The site on this divergent AAA domain protein from Fusobacteriales poses a mixed chemical problem. An N-terminal helix sets a phenylalanine among polar side chains, and both it and the neighbouring strands carry lysines, so a binder must accommodate positive charge while covering scattered nonpolar surface.

Target sequence: MNNRIKFLVSSSENQYLERKSARIEPLDILKHLVAFANADGGSLVIGVEDNGEVTGFNTSKAHKIEEFKNISLVKLKDTPLLAKYEIFDVKNKNKEEDKILVISVEPVYDKVIKSYDNNVYF

Starting antibody Fv: VH: EVKLEESGGGLVQPGGSLKLSCAASGFTVSDDDMSWVRQTPDKRLELVAATYWSGSEKYYPDSVKGRFTISRDRAKNTLYLQMSSLKSEDTAMYYCTREDDKFIGAFDYWGQGTLVTVSA VL: DIVMTQSQKFMSTSVGDRVTVTCKASQNVDNLVAWYQQKPGQSPKGLIYSAKNRFSGVPDRFIGSGSGTDFTLTISNVQSGDLAEYFCQQSGGDNTTFGAGTKLELK

In silico complex, binder last:
């Protein structure tokens, strides 16, 4: 892993960095992305457990990468986020080739972003 | 038992070239991140090349970029450092190192080193 | 580049004492710090990874701590075999860098 991936996997979660299993429902990531947009921005890492274990997208019950990439485009099309989607090749906990998804959201300062449910998240 | 053994060091003139080898045993070189770390005469340590388990991604600091190339031969289980356009500041002990993903960000094994001296 | 500063180049101690080696990063490296021991004529040896975790076979008297920018390696109950140079290393930035080393000497 290059040093950027090492940081994403190993560093402490904070107001700029969240990690979620790929087993999380894709719809449930929207509150985190909206919260980043309404605060100072941040990154959501999918395919890494809270404890830093890399489970990737090949684990049982994982959702497909495209479901996570598409969910904000479909559900937030009227208030699109400035998001960058990066896919990294990794070795998972089973020493097998896998992937992680990093969604980086820029802050929005000129308006408050609402999620698909009309709630505001910070 | 993991073992790393460097070879190919020696005396070379400025502008010259050398190819260092690191023979690995106890693991497959393509399964882990592998690096070259040098120690200059003043004892300072510097990472000079890294290759990641995916094989296509490599890192070089600006001090050696364009002059050094890391590579590996899976069939020989050997890591290489091709050095060209050598300068006196490249004089150092060169170590082959491994990073297992269990020890993220740290080098768990170091070879004995091979000495490179660049002198007119 | 992230600079790792070991402010003391030399430290004198006695057998049985407790010594603390410091390392400061110029930027936040979170917990991505390792410590190495190098005895004269030998290769570096890993002591600590992820700021506080010991490598296998490293005695309990070697204690890593810190996060962010300030890190320490504490050696309790110093042994004569602990005469070595100690280096910190970070991998939290885009590049990997090492401290200049701290040499531990017995009085």
């Amino acid at each position: 892993m290059n040093n950027r991936i090492k940081f994403l996997v190993s560093s402490s979660e904070n107001q700029y960095l969240e990690r979620k299993s790929a087993r999380i429902e894709p719809l449930d990531i929207l509150k985190h992305l909206v919260a980043f947009a309404n605060a100072d921005g941040g990154s959501l890492v999918i395919g890494v457990e809270d404890n830093g274990e890399v489970t990737g997208f090949n684990t049982s019950k994982a959702h497909k990468i495209e479901e996570f990439k598409n969910i904000s485009l479909v559900k937030l099309k009227d208030t699109p986020l400035l998001a960058k989607y990066e896919i990294f090749d990794v070795k998972n906990k089973n020493k097998e080739e896998d992937k992680i998804l990093v969604i980086s959201v820029e802050p929005v300062y000129d308006k408050v972003i609402k999620s698909y449910d009309n709630n505001v998240y910070f | 038992e993991v073992k790393l053994e460097e070879s190919g060091g020696g005396l070379v003139q400025p502008g010259g070239s050398l190819k260092l080898s690191c023979a690995a045993s106890g693991f497959t070189v393509s399964d882990d991140d592998m690096s070259w770390v040098r120690q200059t005469p003043d004892k300072r340590l510097e990472l000079v090349a890294a290759t990641y388990w995916s094989g296509s991604e490599k890192y070089y600091p600006d001090s050696v970029k364009g002059r050094f190339t890391i590579s590996r031969d899976r069939a020989k289980n050997t890591l290489y450092l091709q050095m060209s356009s050598l300068k006196s500041e490249d004089t150092a002990m060169y170590y082959c190192t491994r990073e297992d993903d269990k020890f993220i960000g740290a080098f768990d094994y170091w070879g004995q080193g091979t000495l490179v001296t660049v002198s007119a | 580049d992230i600079v790792m500063t070991q402010s003391q180049k030399f430290m004198s101690t006695s057998v049985g004492d407790r010594v603390t080696v410091t390392c400061k990063a110029s930027q936040n490296v979170d917990n991505l710090v390792a410590w190495y021991q190098q005895k004269p004529g030998q290769s570096p040896k890993g002591l600590i990874y992820s700021a506080k975790n010991r490598f296998s076979g490293v005695p309990d008297r070697f204690i890593g701590s810190g996060s962010g920018t300030d890190f320490t390696l504490t050696i309790s109950n110093v042994q004569s075999g602990d005469l070595a140079e100690y280096f910190c290393q970070q991998s939290g930035g885009d590049n990997t860098t090492f401290g200049a080393g701290t040499k531990l000497e017995l009085k």

Residues are numbered sequentially along each chain, not by an antibody scheme. All structures and effects on binding come from a prediction model rather than the laboratory.

## Mutant 1

The swaps are heavy-chain Trp53Asp/Glu57Asp and light-chain Gly92Tyr. Trp53 rests against target Val90, Lys91 and Glu97, Glu57 hydrogen-bonds to target Asn2, and Gly92 grazes target Phe7.

Predicted binding worsens sharply, so the starting design remains the incumbent. No reliable pose emerges. Losing the aromatic cover over the strands may matter, but the swaps cannot be separated.

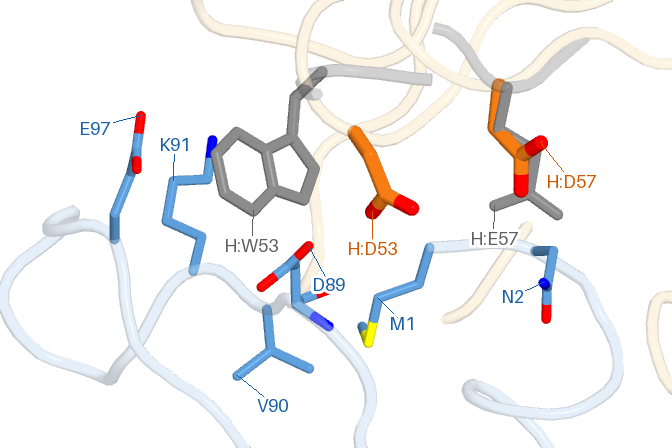
Heavy-chain Trp53Asp/Glu57Asp is laid onto the earlier pose, with old side chains gray, new ones orange, and target residues including Asn2 and Lys91 blue. Here and below, any dashes link polar atoms that lie close in one sampled model; only those that persist from model to model count as bonds in the text.

## Mutant 2

Light-chain Asn31Ala/Thr96Ser alters an asparagine that brushes target Ser10 and a threonine hydrogen-bonded to target Asn3.

The modelled outcome for engagement is a loss, and the pose is uncertain. Serine keeps the hydroxyl, so the missing threonine methyl or asparagine amide may be responsible.

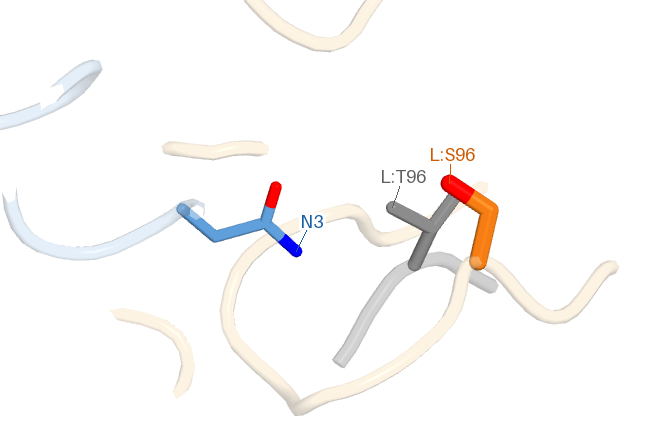
Light-chain Thr96Ser is shown with target Asn3.

## Mutant 3

Heavy-chain Tyr52Trp/Gly105Asn joins light-chain Thr96Ile. Tyr52 lies against target Met1 and Asn2, Gly105 skims target Lys6, and Thr96 bonds to target Asn3.

The combination is predicted to be highly detrimental relative to the incumbent. No dependable pose results, although isoleucine cannot supply threonine's hydrogen bond and the larger heavy-chain residues may crowd the helix.

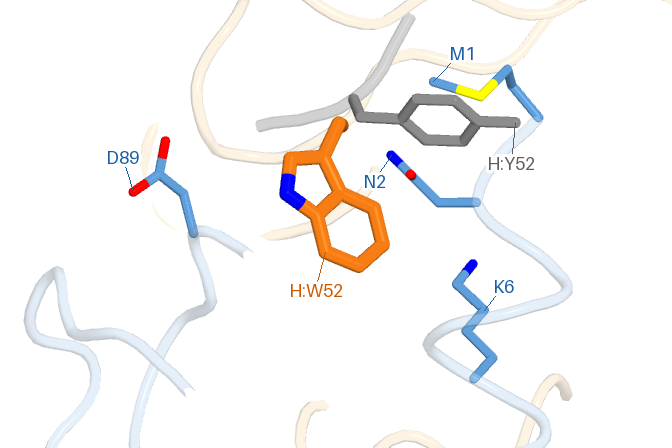
Heavy-chain Tyr52Trp is shown with target Met1, Asn2, Lys6 and Asp89.

## Mutant 4

In light-chain Asp30Asn/Phe55Leu, the outgoing aspartate touches target Phe7 and Ser11 and hydrogen-bonds to the Ser12 backbone. Phe55 has no consistent target contact.

Grafting these swaps onto the incumbent improves its predicted grip, and both carry forward. Asn30 keeps the backbone bond and rests on target Ser11 and Ser12. Light-chain Asn31 gains a bond to the target's Ser10 backbone, while light-chain Asn95 loses its bond to target Asn3. A neutral amide may suit this uncharged stretch, though Leu55 could contribute indirectly.

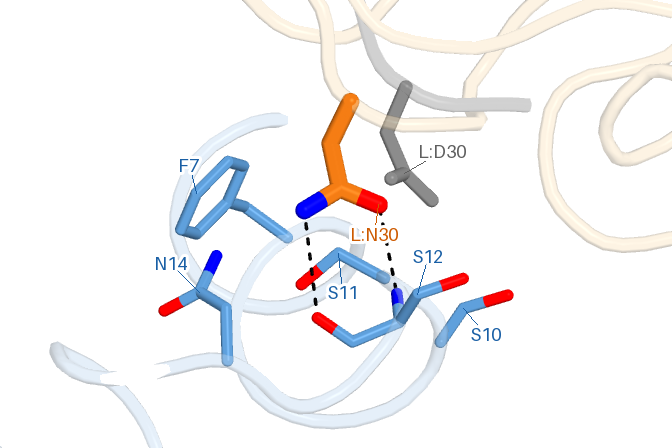
Light-chain Asp30Asn is shown with target Phe7, Ser10, Ser11 and Ser12.

## Mutant 5

Heavy-chain Ile104Pro accompanies light-chain Asn30Asp/Gly92Ala. Ile104 contacts target Met1, Lys6 and Ser10, Asn30 meets target Ser11 and Ser12, and Gly92 grazes target Phe7.

This mutant reduces computed binding. The pose shifts, Pro104 and Ala92 make no lasting contact, and Asp30 loses the backbone bond. Heavy-chain Asp33 trades target Met1 for a salt bridge to Lys6, and heavy-chain Glu57 loses its bond to target Asn2. The new contacts apparently fail to repay the losses.

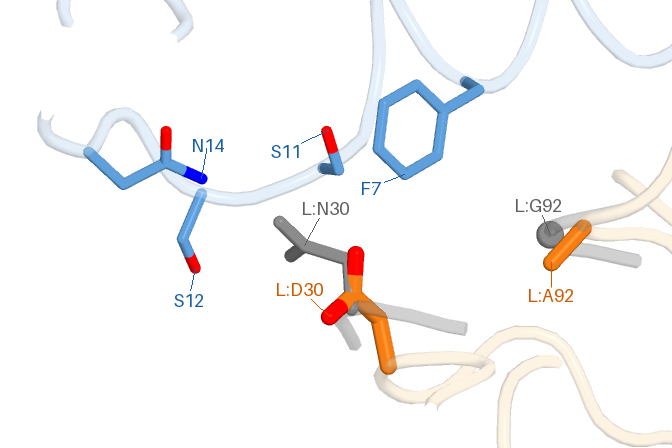
Light-chain Asn30Asp/Gly92Ala is shown with target Phe7, Ser11 and Ser12.

## Mutant 6

Heavy-chain Trp53Phe shrinks the ring over target Val90, Lys91 and Glu97, while light-chain Asn30Tyr replaces the amide bonded to target Ser12.

The pair is favorable for predicted binding and enters the incumbent. Phe53 meets target Lys91, Lys95, Glu96 and Glu97, Tyr30 leans on target Phe7, and heavy-chain Asp32 adds a salt bridge to target Lys95. Aromatic pairing at the helix, a better fit at the strands, or both could explain the gain.

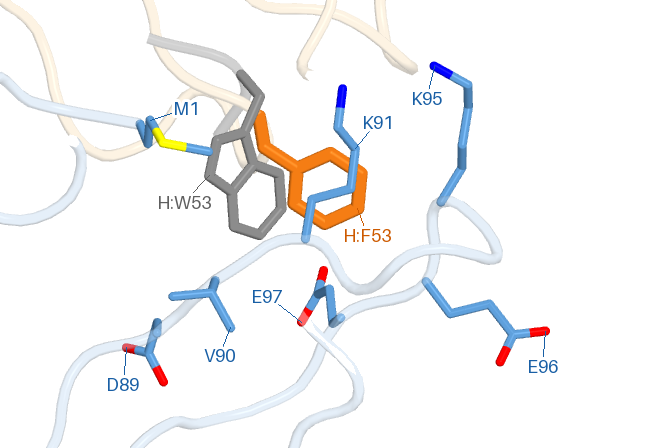
Heavy-chain Trp53Phe is shown with target Lys91, Lys95, Glu96 and Glu97.

## Mutant 7

Heavy-chain Tyr52Met/Ser54Thr changes the ring against target Met1 and Asn2, plus a serine with no regular target contact.

Modelled binding worsens greatly, and the complex has no trustworthy pose. Flexible methionine may substitute poorly for a flat ring, or branched threonine may disturb the loop.

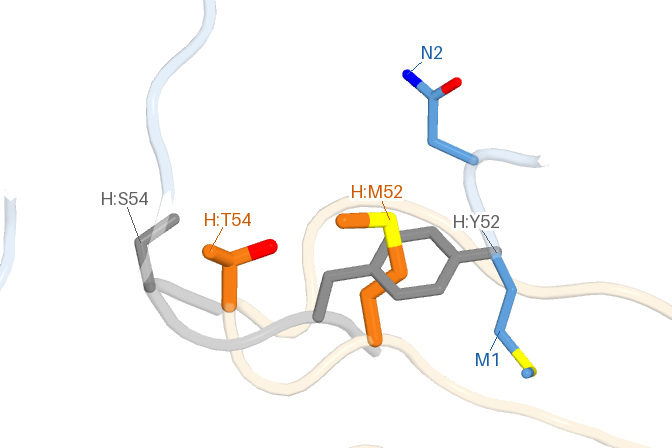
Heavy-chain Tyr52Met/Ser54Thr is shown with target Met1 and Asn2.

## Mutant 8

Light-chain Tyr30Glu/Gly93Asp puts acids where tyrosine meets target Phe7 and the glycine backbone bonds to target Asn3.

The predicted outcome is a large loss. Both contacts persist, so they do not explain it. One possibility is the cost of stripping water from carboxylates beside uncharged partners.

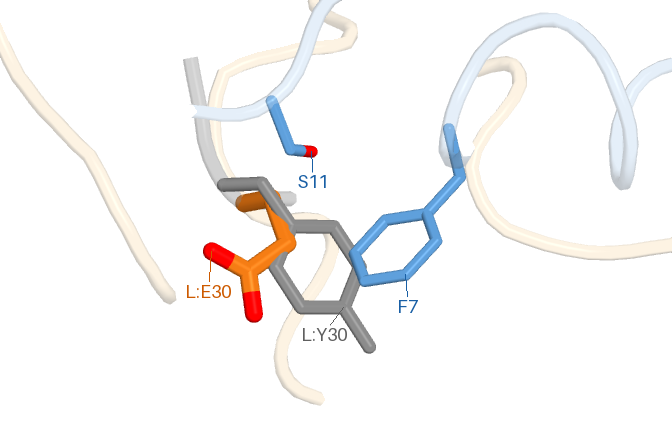
Light-chain Tyr30Glu is shown with target Phe7 and Ser11.

## Mutant 9

Heavy-chain Glu99Pro comes with light-chain Tyr30Phe. Glu99 forms a salt bridge with target Lys6, and Tyr30 rests on target Phe7.

The pair is expected to be strongly detrimental to binding, and no pose is convincing. Proline is the likelier cause, since it removes a charge and constrains the backbone, whereas phenylalanine retains the ring.

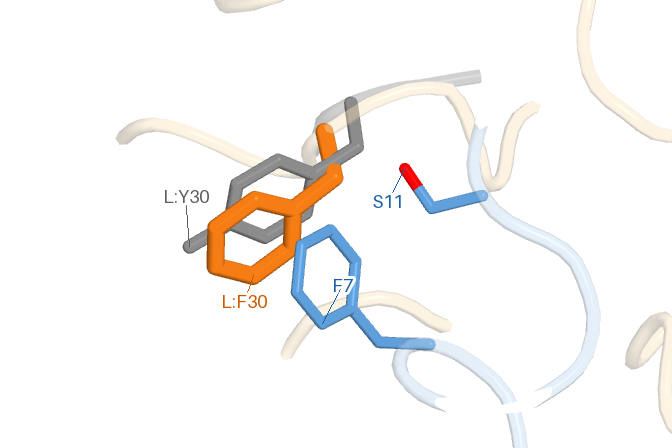
Light-chain Tyr30Phe is shown with target Phe7 and Ser11.

## Mutant 10

Heavy-chain Phe53Trp/Ile104Pro changes the ring beside target Lys91 and Lys95 through Glu97, and the isoleucine against target Lys6 and Ser10.

Grafting these onto the incumbent greatly loosens its modelled grip. Trp53 resumes its original contacts, and Pro104 touches only target Ser10. Heavy-chain Asp32 loses its salt bridges, although heavy-chain Asp31 gains one to target Lys91. Poorer engagement of the lysines plausibly contributes.

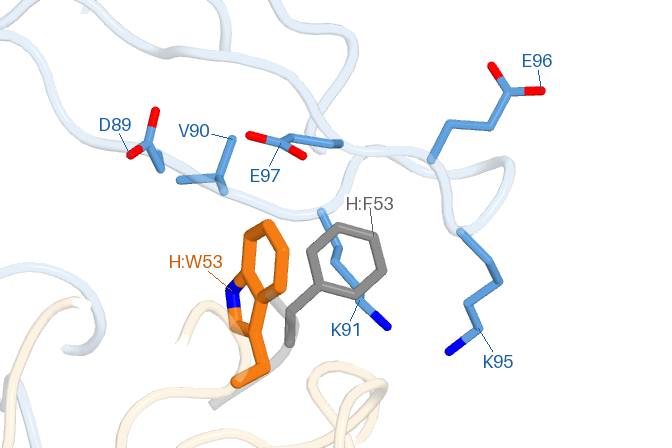
Heavy-chain Phe53Trp is shown with target Val90, Lys91, Lys95 and Glu97.

## Mutant 11

The swaps are heavy-chain Asp32Glu/Lys102Leu/Phe103Pro. Asp32 pairs with target Lys91 and Lys95, while neither Lys102 nor Phe103 holds a stable target contact.

This mutant improves predicted binding and becomes the incumbent. In a shifted pose, Leu102 lies against target Lys6 and Val9, and Pro103 touches target Gly52 and bonds through its backbone to Ser10. Glu32 keeps target Lys91, while heavy-chain Asp101 takes up Lys95. Heavy-chain Gly105 gains a backbone bond to target Lys6 as heavy-chain Ile104 leaves the helix. Replacing a positive charge with a nonpolar group near target lysines may help, though no swap is isolated.

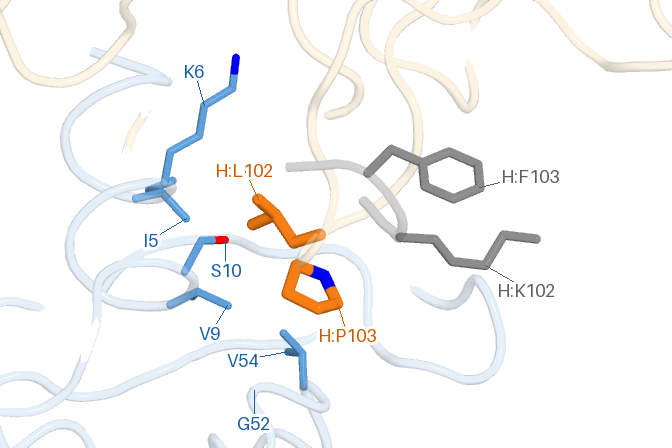
Heavy-chain Lys102Leu/Phe103Pro is shown with target Lys6, Val9, Ser10 and Gly52, the old binder laid onto the new pose.

## Mutant 12

Heavy-chain Tyr52Asn/Leu102Tyr exchanges the ring on target Met1 and Asn2 and the leucine on target Lys6 and Val9.

The computed outcome is a steep loss of engagement. Asn52 makes no sustained contact, and Tyr102 touches target Lys93 instead. Giving up packing at both spots probably accounts for it.

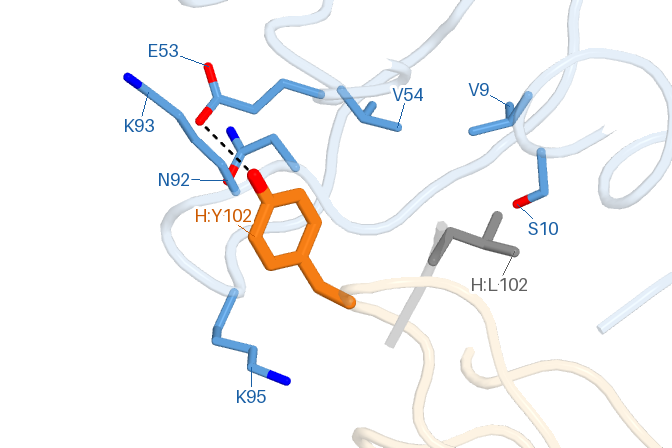
Heavy-chain Leu102Tyr is shown with target Val9, Val54 and Lys93.

## Mutant 13

Heavy-chain Leu102Phe is paired with light-chain Thr96Gly. Leu102 covers target Lys6 and Val9, and Thr96 hydrogen-bonds to target Asn3.

The swaps are predicted to be very detrimental. Phe102 still finds nonpolar partners in target Met1, Val9 and Val54, but Gly96 scarcely reaches Asn3. The lost hydrogen bond is a plausible cause, as is the lost packing against Lys6.

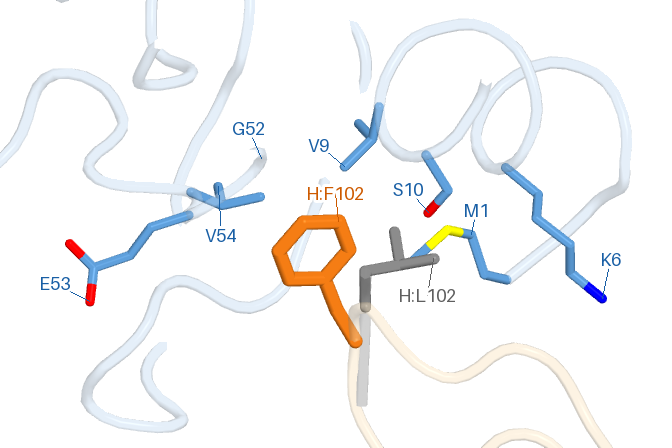
Heavy-chain Leu102Phe is shown with target Met1, Lys6, Val9 and Val54.

## Mutant 14

Light-chain Ser50Tyr/Gly93Tyr enlarges a serine that brushes target Ser10 and a glycine whose backbone bonds to target Asn3.

Adding both to the incumbent loosens its predicted grip severely. Tyr50 contacts and hydrogen-bonds to target Ser10, and Tyr93 keeps the backbone bond. However, heavy-chain Pro103 loses its bond to target Ser10, heavy-chain Leu102 leaves target Lys6, and light-chain Ser91 loses its bond to target Asn3. The added bulk seems to displace existing interactions.

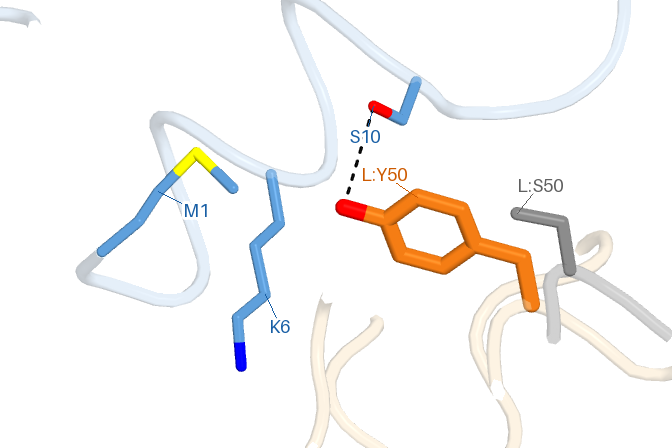
Light-chain Ser50Tyr is shown with target Met1, Lys6 and Ser10.

## The resulting design

Mutant 11 is the best overall: VH: EVKLEESGGGLVQPGGSLKLSCAASGFTVSDEDMSWVRQTPDKRLELVAATYFSGSEKYYPDSVKGRFTISRDRAKNTLYLQMSSLKSEDTAMYYCTREDDLPIGAFDYWGQGTLVTVSA VL: DIVMTQSQKFMSTSVGDRVTVTCKASQNVYNLVAWYQQKPGQSPKGLIYSAKNRLSGVPDRFIGSGSGTDFTLTISNVQSGDLAEYFCQQSGGDNTTFGAGTKLELK

It carries heavy-chain Asp32Glu/Trp53Phe/Lys102Leu/Phe103Pro and light-chain Asp30Tyr/Phe55Leu. Its predicted binding is far better than the starting design's, with moderate confidence in the interface.

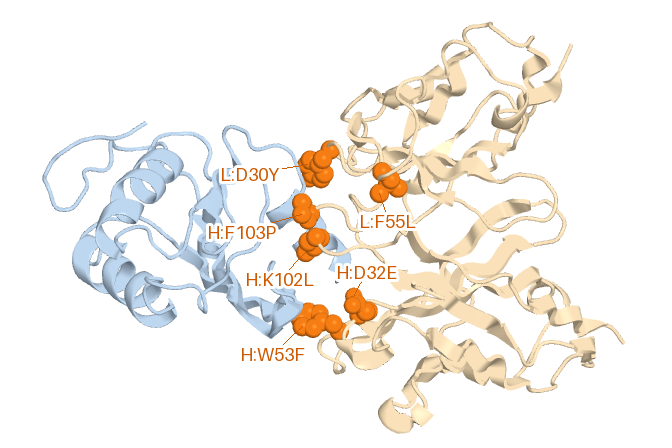
The final complex shows the target in pale blue, the binder in pale orange, and side chains that differ from the start as orange spheres.

## What the target wants

The predictions favor acids that have lysine partners: heavy-chain Glu32 and Asp101 at target Lys91, Asp101 also at Lys95, and heavy-chain Glu99 at Lys6. For packing, they favor heavy-chain Tyr52 at the target's N terminus, Phe53 on its strands and Leu102 with Pro103 along its helix, plus light-chain Tyr30 and Leu32 on target Phe7. Target Asn3 takes hydrogen bonds from light-chain Thr96 and the backbones of light-chain Ser91 and Gly93.

Every mutant combines swaps, so rules for single positions are tentative. The predictions argue against replacing heavy-chain Tyr52 or light-chain Thr96, against proline at heavy-chain 99 or 104, and against aromatics at heavy-chain 102. They also disfavor acids at light-chain 30 and larger residues in place of light-chain Gly92 and Gly93.